Engineer: The target is bacterial 50S ribosomal protein L15, possibly just one domain of it: MPLQRRVPKRGFHNPCRKSAAVVNLGQLEIFASGSEVTPETLKKHGLVRGKEERVKILGDGSLSKPLTVKAHGFSLKAKEKIEALGGKAELVIPHA

The starting binder is a nanobody, numbered sequentially along its chain: QVQLVESGGGSVQAGGSLRLSCAASGVTDGLISMGWFRQAPGKQREFVAAIFIDDGEPYYADSVKGRFTITRDNAKNTMYLQMDSLKPEDTAVYYCNALILLSRDKLETYWGQGTQVTVSS

Predicted structure:
Amino acid sequence: MPLQRRVPKRGFHNPCRKSAAVVNLGQLEIFASGSEVTPETLKKHGLVRGKEERVKILGDGSLSKPLTVKAHGFSLKAKEKIEALGGKAELVIPHA
Amino acid sequence: QVQLVESGGGSVQAGGSLRLSCAASGVTDGLISMGWFRQAPGKQREFVAAIFIDDGEPYYADSVKGRFTITRDNAKNTMYLQMDSLKPEDTAVYYCNALILLSRDKLETYWGQGTQVTVSS
């Protein structure tokens, strides 16, 4: 089947495609206390790639300061640690 | 119902020490962490220290690391904050809190009424 004559299949499935970029809590220690952490600030600091569409925060590592963290997902452990430190874990709605 | 009672506040000169206590009652299941926050006049409440119940791991704000120690007495369900090398900047009302998991994804924070700590030059 010639490549030039075939339109790519619509709606193909790849269960690993477009998985969320993962950021662990320990990586957030670079931010100042009380800072707002967003997918944009994470990209700016090189913690996620500029092409990543979604960001999920996991609870591994040490964090010693309150942060307002905005992300597309959080593990339960991440929420626990963020809130125990006086921060906020805020879900952001992905762009349409 | 969850109740948190702080004690141990008071006045001390700079360089001195104080030990705060927080007694928790009414906690049945789901206790995730206990911690201390403080609020100075005209400022926002800020994190001081926390201890997680499952592994006993402590967490400290940068401003208090090396000076403050959080511990928990499992037998008495009481948390302590040992505050050494106190500075005038540590003057605040100190609040105990508890983070409790009420259901699979519902976290709730409970607060004490606060205890005053005053550090004079």

Where does it sit?

Analyst: Its CDR loops and framework residues F37 and F47 cover the target's helical stretch from L76 to L85, plus the adjoining G86. Every structure and binding effect we discuss is a computational prediction, not a measurement.

Engineer: The first round edits the binder from F to L at position 52 and L to I at position 107. F52 rests on target E80, K81 and A84, and L107 on target K79 and E80. Is this variant a weaker or stronger partner?

Analyst: Weaker, the prediction suggests. No reliable pose emerges, so contacts cannot explain why. The starting design remains the parent sequence.

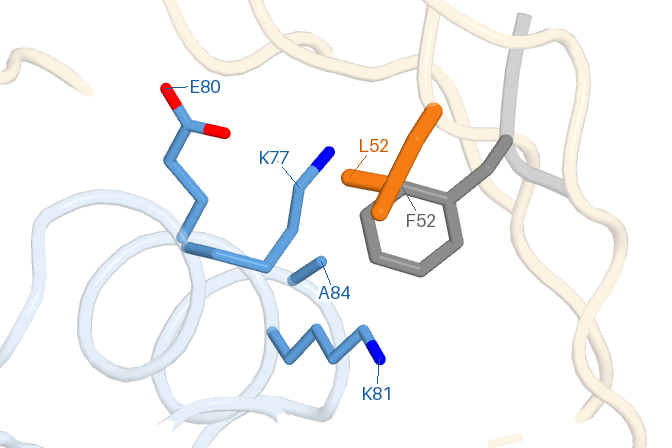
F to L at position 52 near target K77, E80, K81 and A84, with the old side chain gray, the new one orange and target residues blue. The close-ups each come from a single predicted structure, whose polar contacts are dashed; the description keeps to bonds found in a majority of the models.

Engineer: What happens to affinity with L to I at position 102, a CDR3 residue without lasting target contact?

Analyst: Predicted affinity rises, and this becomes the parent sequence. Isoleucine makes no lasting contact either, leaving the gain unexplained.

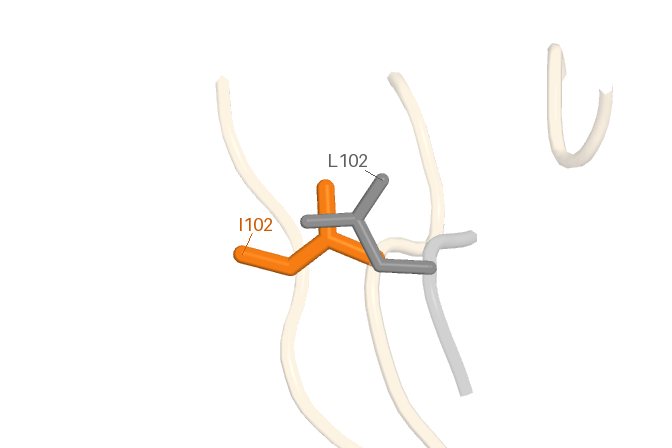
L to I at position 102, with no target residue close enough to draw.

Engineer: Next come D to E at position 54 and D to Y at position 105. D54 forms a salt bridge with target K77, and D105 a backbone hydrogen bond to target K79. Is binding going to be worse?

Analyst: Yes, it is predicted to be worse. E54 loses the bridge, while Y105 lies against target L76. Binder Y59 loses its hydrogen bond to target K81, although binder F47 meets target P66 and binder D62 leaves the like-charged target E29. Glutamate may be too long for the bridge.

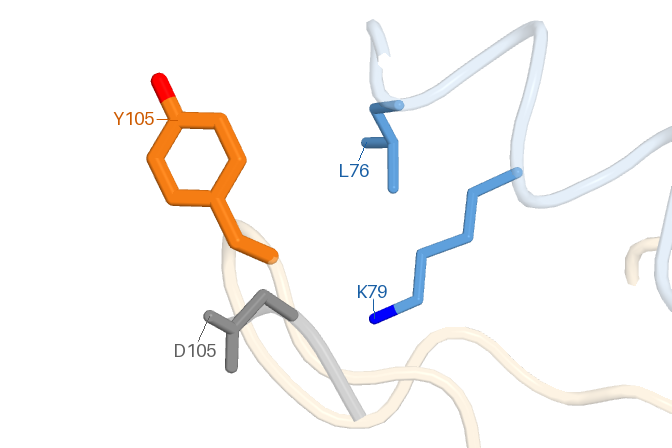
D to Y at position 105, with target L76 and K79.

Engineer: Suppose D to Y at position 105 comes with S to A at position 33, where serine grazes target A84. Weaker or stronger?

Analyst: Far weaker in the prediction, with no dependable pose. This round alone cannot separate the edits.

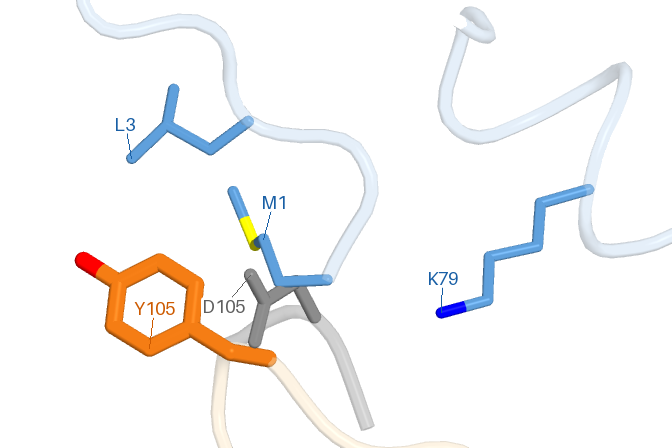
D to Y at position 105, with target M1, L3 and K79.

Engineer: What happens with F to I at position 52 and L to K at position 107? F52 covers target E80, K81 and A84, and L107 now covers target K79, E80 and E83.

Analyst: Computed affinity falls sharply, and the pose is uncertain. Lysine and glutamate have nonpolar stems beneath their charged tips, which the original hydrophobic pair probably covers better.

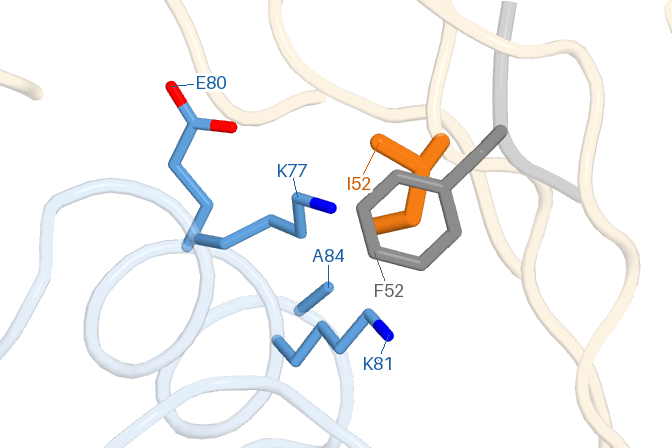
F to I at position 52, with target K77, E80, K81 and A84.

Engineer: Does D to Q at position 105, with its backbone bond to target K79, make binding worse?

Analyst: No, predicted binding is about equal, and the parent sequence stays. The bond persists, plausibly because it needs no particular side chain.

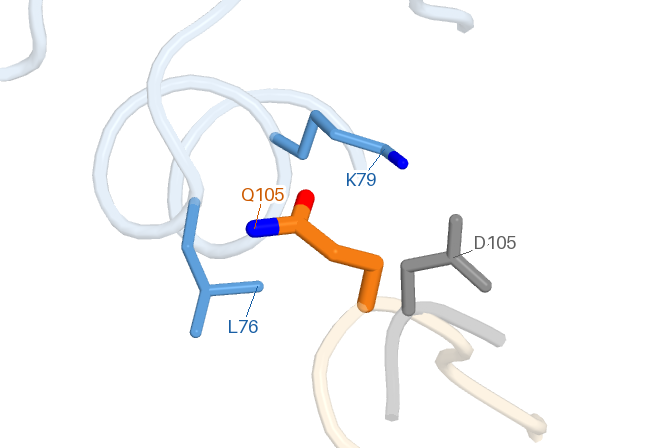
D to Q at position 105, with target L76 and K79.

Engineer: In CDR2, Y59 hydrogen-bonds to target K81. Does Y to Q at position 59 make a weaker or stronger partner?

Analyst: Neither, as modelled, so the edit is not kept. Glutamine skims target S62, L63 and L85, and binder F52 comes off target E80. The tyrosine's hydrogen bond seems dispensable.

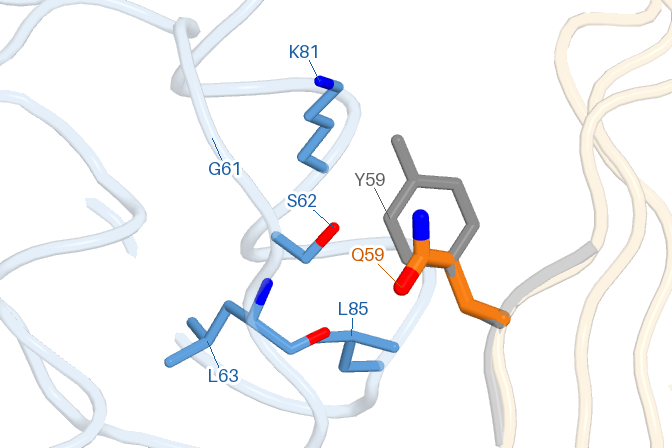
Y to Q at position 59, with target G61, S62, L63, K81 and L85.

Engineer: What happens with D to E at position 54 plus L to M at position 99? D54 pairs with target K77, and L99 in CDR3 nestles against target E80, E83 and A84.

Analyst: Expected affinity drops steeply, with no trustworthy pose. Either longer side chain could disturb the fit.

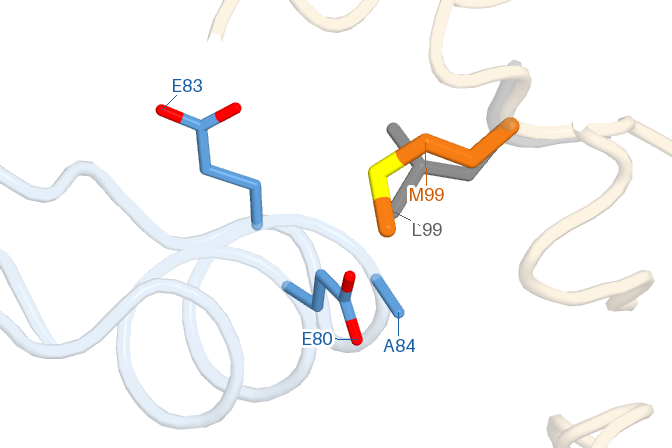
L to M at position 99, with target E80, E83 and A84.

Engineer: Is replacing that leucine alone, L to R at position 99, going to weaken binding?

Analyst: Yes, greatly, by prediction, and the binder cannot be placed reliably. Despite the target's nearby glutamates, the spot over its A84 probably needs something compact and nonpolar.

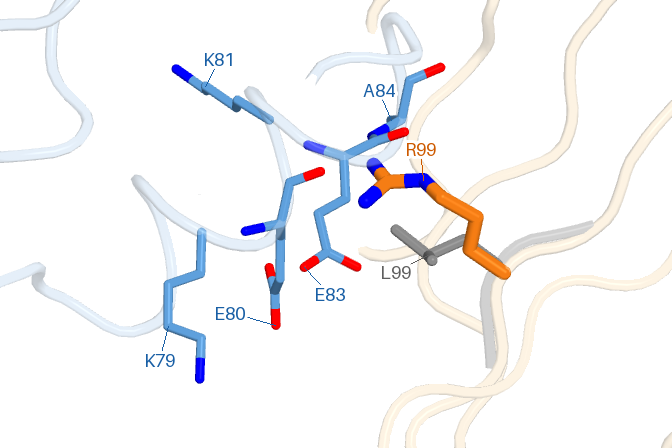
L to R at position 99, overlaid on the earlier pose, with target K79, E80, K81, E83 and A84.

Engineer: And L to E at position 107, where leucine lies across target K79, E80 and E83: weaker or stronger?

Analyst: Much weaker, the prediction says, without a settled pose. Glutamate likely sacrifices hydrophobic packing and repels the target's acids.

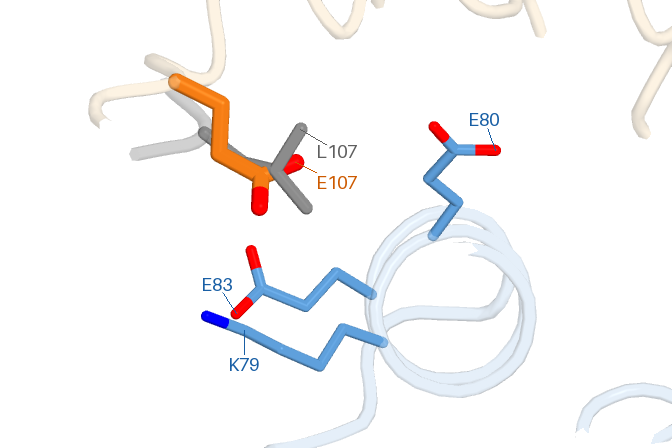
L to E at position 107, overlaid on the earlier pose, with target K79, E80 and E83.

Engineer: What happens with I to L at position 100 and T to H at position 109? Neither original CDR3 residue touches the target consistently.

Analyst: Modelled affinity rises, and both edits join the parent sequence. H109 presses against target E83 and hydrogen-bonds to its side chain and backbone, while binder L101 regains contact with target L76. L100 still has no stable contact, so histidine is the likelier contributor, though it is not tested alone.

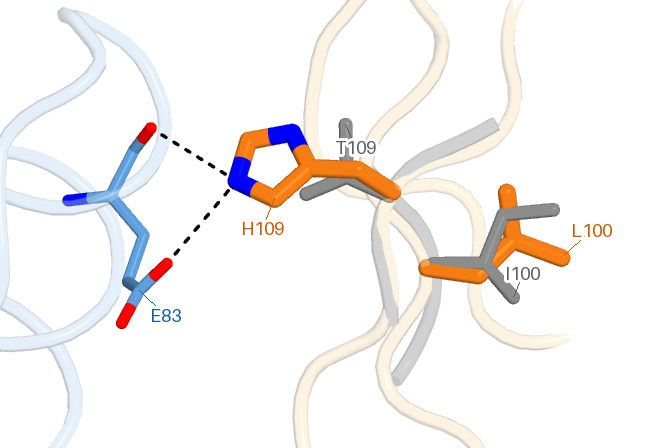
T to H at position 109 and I to L at position 100, with target E83.

Engineer: D to S at position 29 in CDR1 and I to V at position 53 in CDR2 also replace residues without stable contacts. Is binding worse?

Analyst: No, it is predicted to be better, and both carry forward. Neither new residue engages the target steadily, so contacts offer no explanation.

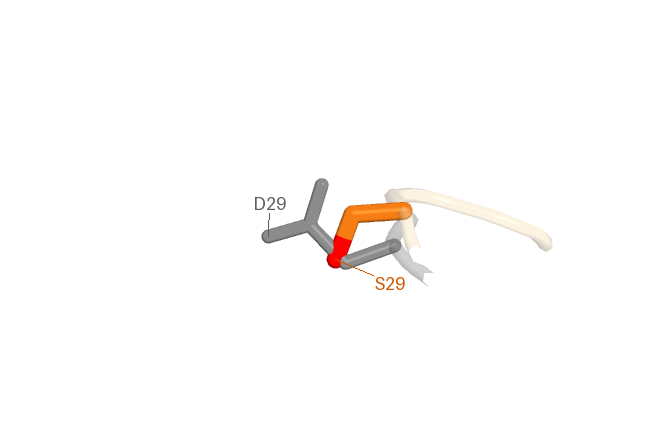
D to S at position 29, with no target residue close enough to draw.

Engineer: Now take L to I at position 107 by itself, over target K79, E80 and E83. Weaker or stronger?

Analyst: Weaker, as computed. Isoleucine keeps those neighbours and binder H109 adds packing against target E83, but binder F52 loses target E80 and binder D54 its salt bridge. Branching nearer the backbone may shift how the binder sits.

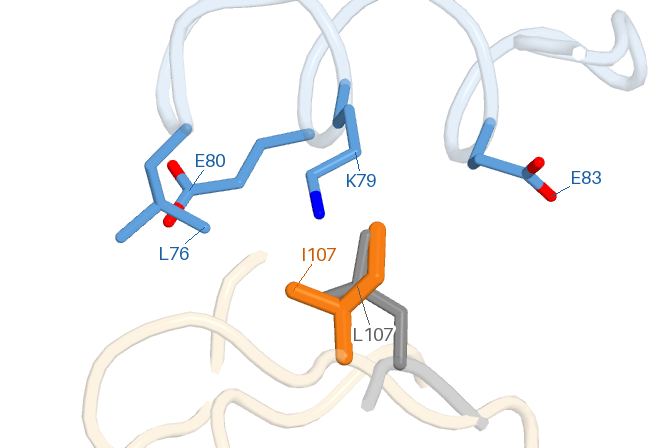
L to I at position 107, with target L76, K79, E80 and E83.

Engineer: What happens with S to T at position 33 and L to I at position 101? S33 brushes target A84, and L101 leans on target L76.

Analyst: Predicted affinity falls. T33 packs against target A84 and I101 still meets target L76, so the contacts give no clear cause.

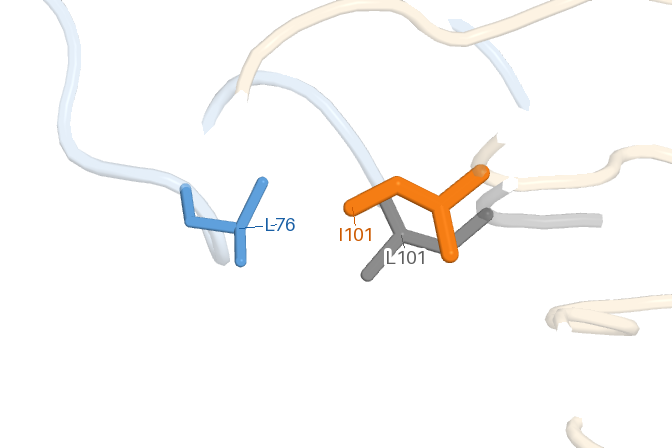
L to I at position 101, with target L76.

Engineer: Consider I to H at position 32 with F to Q at position 52. Both old residues touch target E80, and F52 also target K81 and A84. Does binding suffer?

Analyst: Yes, severely in the prediction, and no convincing pose remains. Polar replacements probably strip hydrophobic cover from the helix.

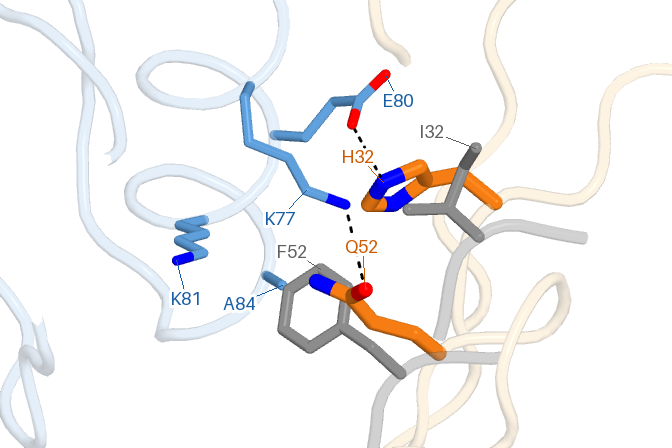
F to Q at position 52 and I to H at position 32, with target K77, E80, K81 and A84.

Engineer: L to N at position 99 and L to H at position 107 replace the leucines spanning target K79, E80, E83 and A84. Weaker or stronger?

Analyst: Far weaker, as modelled, with the placement unresolved. Lost nonpolar packing is again the likely reason.

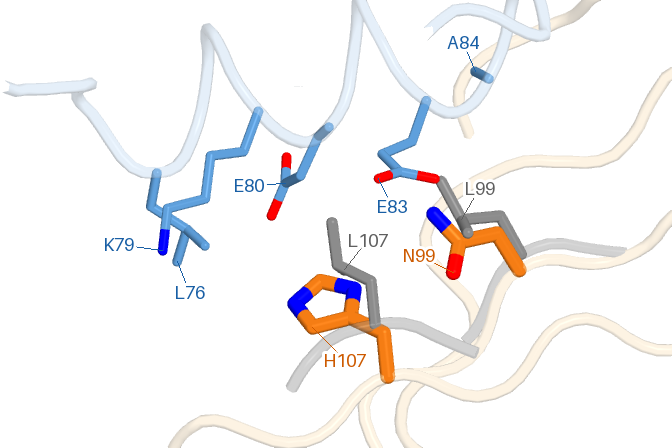
L to H at position 107 and L to N at position 99, overlaid on the earlier pose, with target L76, K79, E80, E83 and A84.

Engineer: What happens with D to Y at position 105 alone? The aspartate now only grazes target K79.

Analyst: Computed affinity holds steady, and the parent sequence stays. Y105 makes a backbone hydrogen bond to target K79. This tolerance suggests that its earlier companions, the edits at 54 and 33, caused those losses, although the parent sequence has since changed.

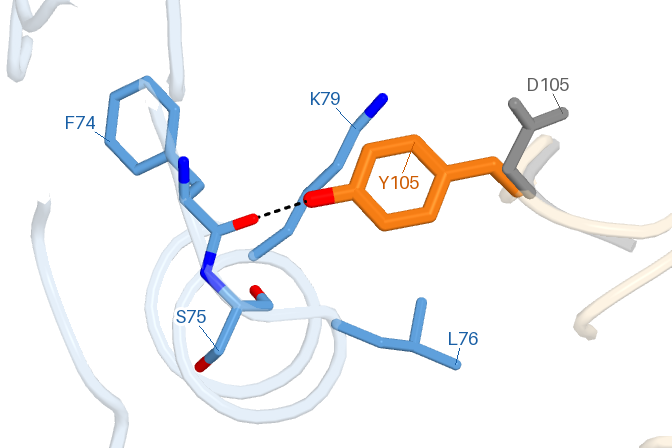
D to Y at position 105, with target F74, S75, L76 and K79.

Engineer: Is I to V at position 32, where CDR1 rests on target E80, going to make binding worse?

Analyst: No, predicted binding improves, and the edit is kept. Valine retains that contact, and binder Y59 gains one with target S62. The smaller side chain may let the binder settle more comfortably.

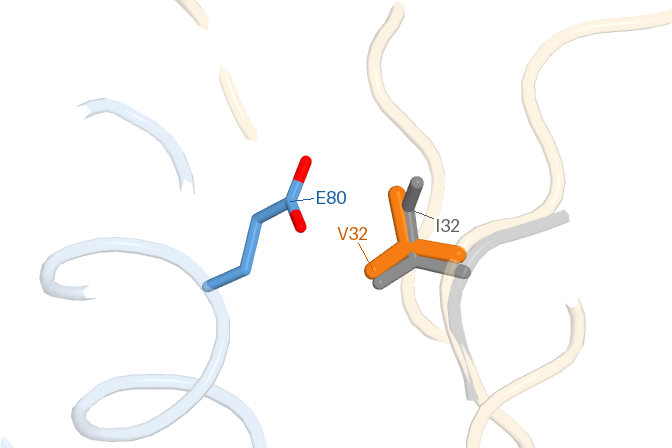
I to V at position 32, with target E80.

Engineer: Take F to V at position 52 with H to K at position 109. F52 covers target E80, K81 and A84, and H109 hydrogen-bonds to target E83. Weaker or stronger?

Analyst: Far weaker, by prediction. K109 packs against target E83 and forms a salt bridge with it, but V52 scarcely reaches target A84, and binder Y59 loses target S62 and K81. The charge pair probably cannot make up for the missing ring and hydrogen bonds.

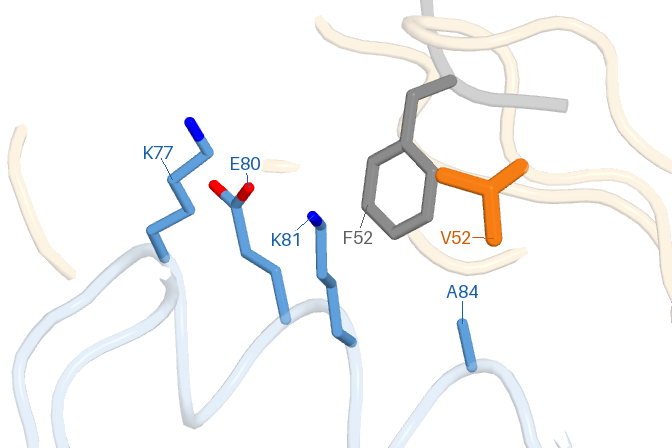
F to V at position 52, with target K77, E80, K81 and A84.

Engineer: Which design is best overall?

Analyst: The one carrying S29, V32, V53, L100, I102 and H109. It has a confidently modelled interface and is predicted to bind far better than the start: QVQLVESGGGSVQAGGSLRLSCAASGVTSGLVSMGWFRQAPGKQREFVAAIFVDDGEPYYADSVKGRFTITRDNAKNTMYLQMDSLKPEDTAVYYCNALLLISRDKLEHYWGQGTQVTVSS

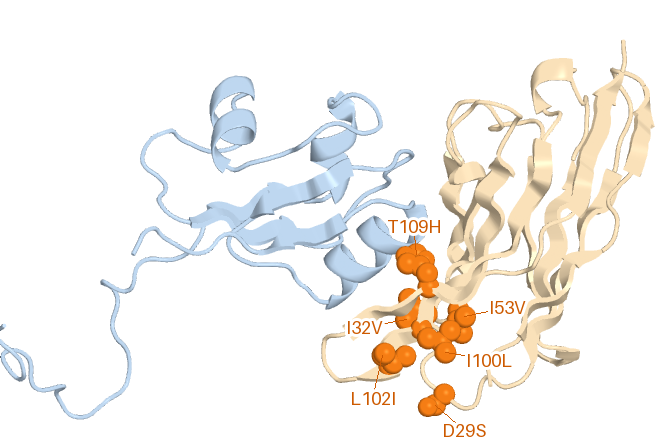
The final complex, with the target pale blue, the binder pale orange and side chains that differ from the start as orange spheres.

Engineer: What does this target want from a binder?

Analyst: The predictions favor hydrophobic cover for its charged helix. On the binder, that means leucines at 99 and 107, a small valine at 32 and apparently phenylalanine at 52, though that position is never edited alone. Binder L101 covers target L76 at one end, while F37 and F47, both untested, cover target L85 at the other.

Around that core, they favor aspartate at 54 for target K77, histidine at 109 for target E83, and probably serine at 33. Binder position 105 tolerates glutamine or tyrosine, and 59 tolerates glutamine. They argue against charged or polar residues in the core, a smaller residue at 52, and even isoleucine at 107.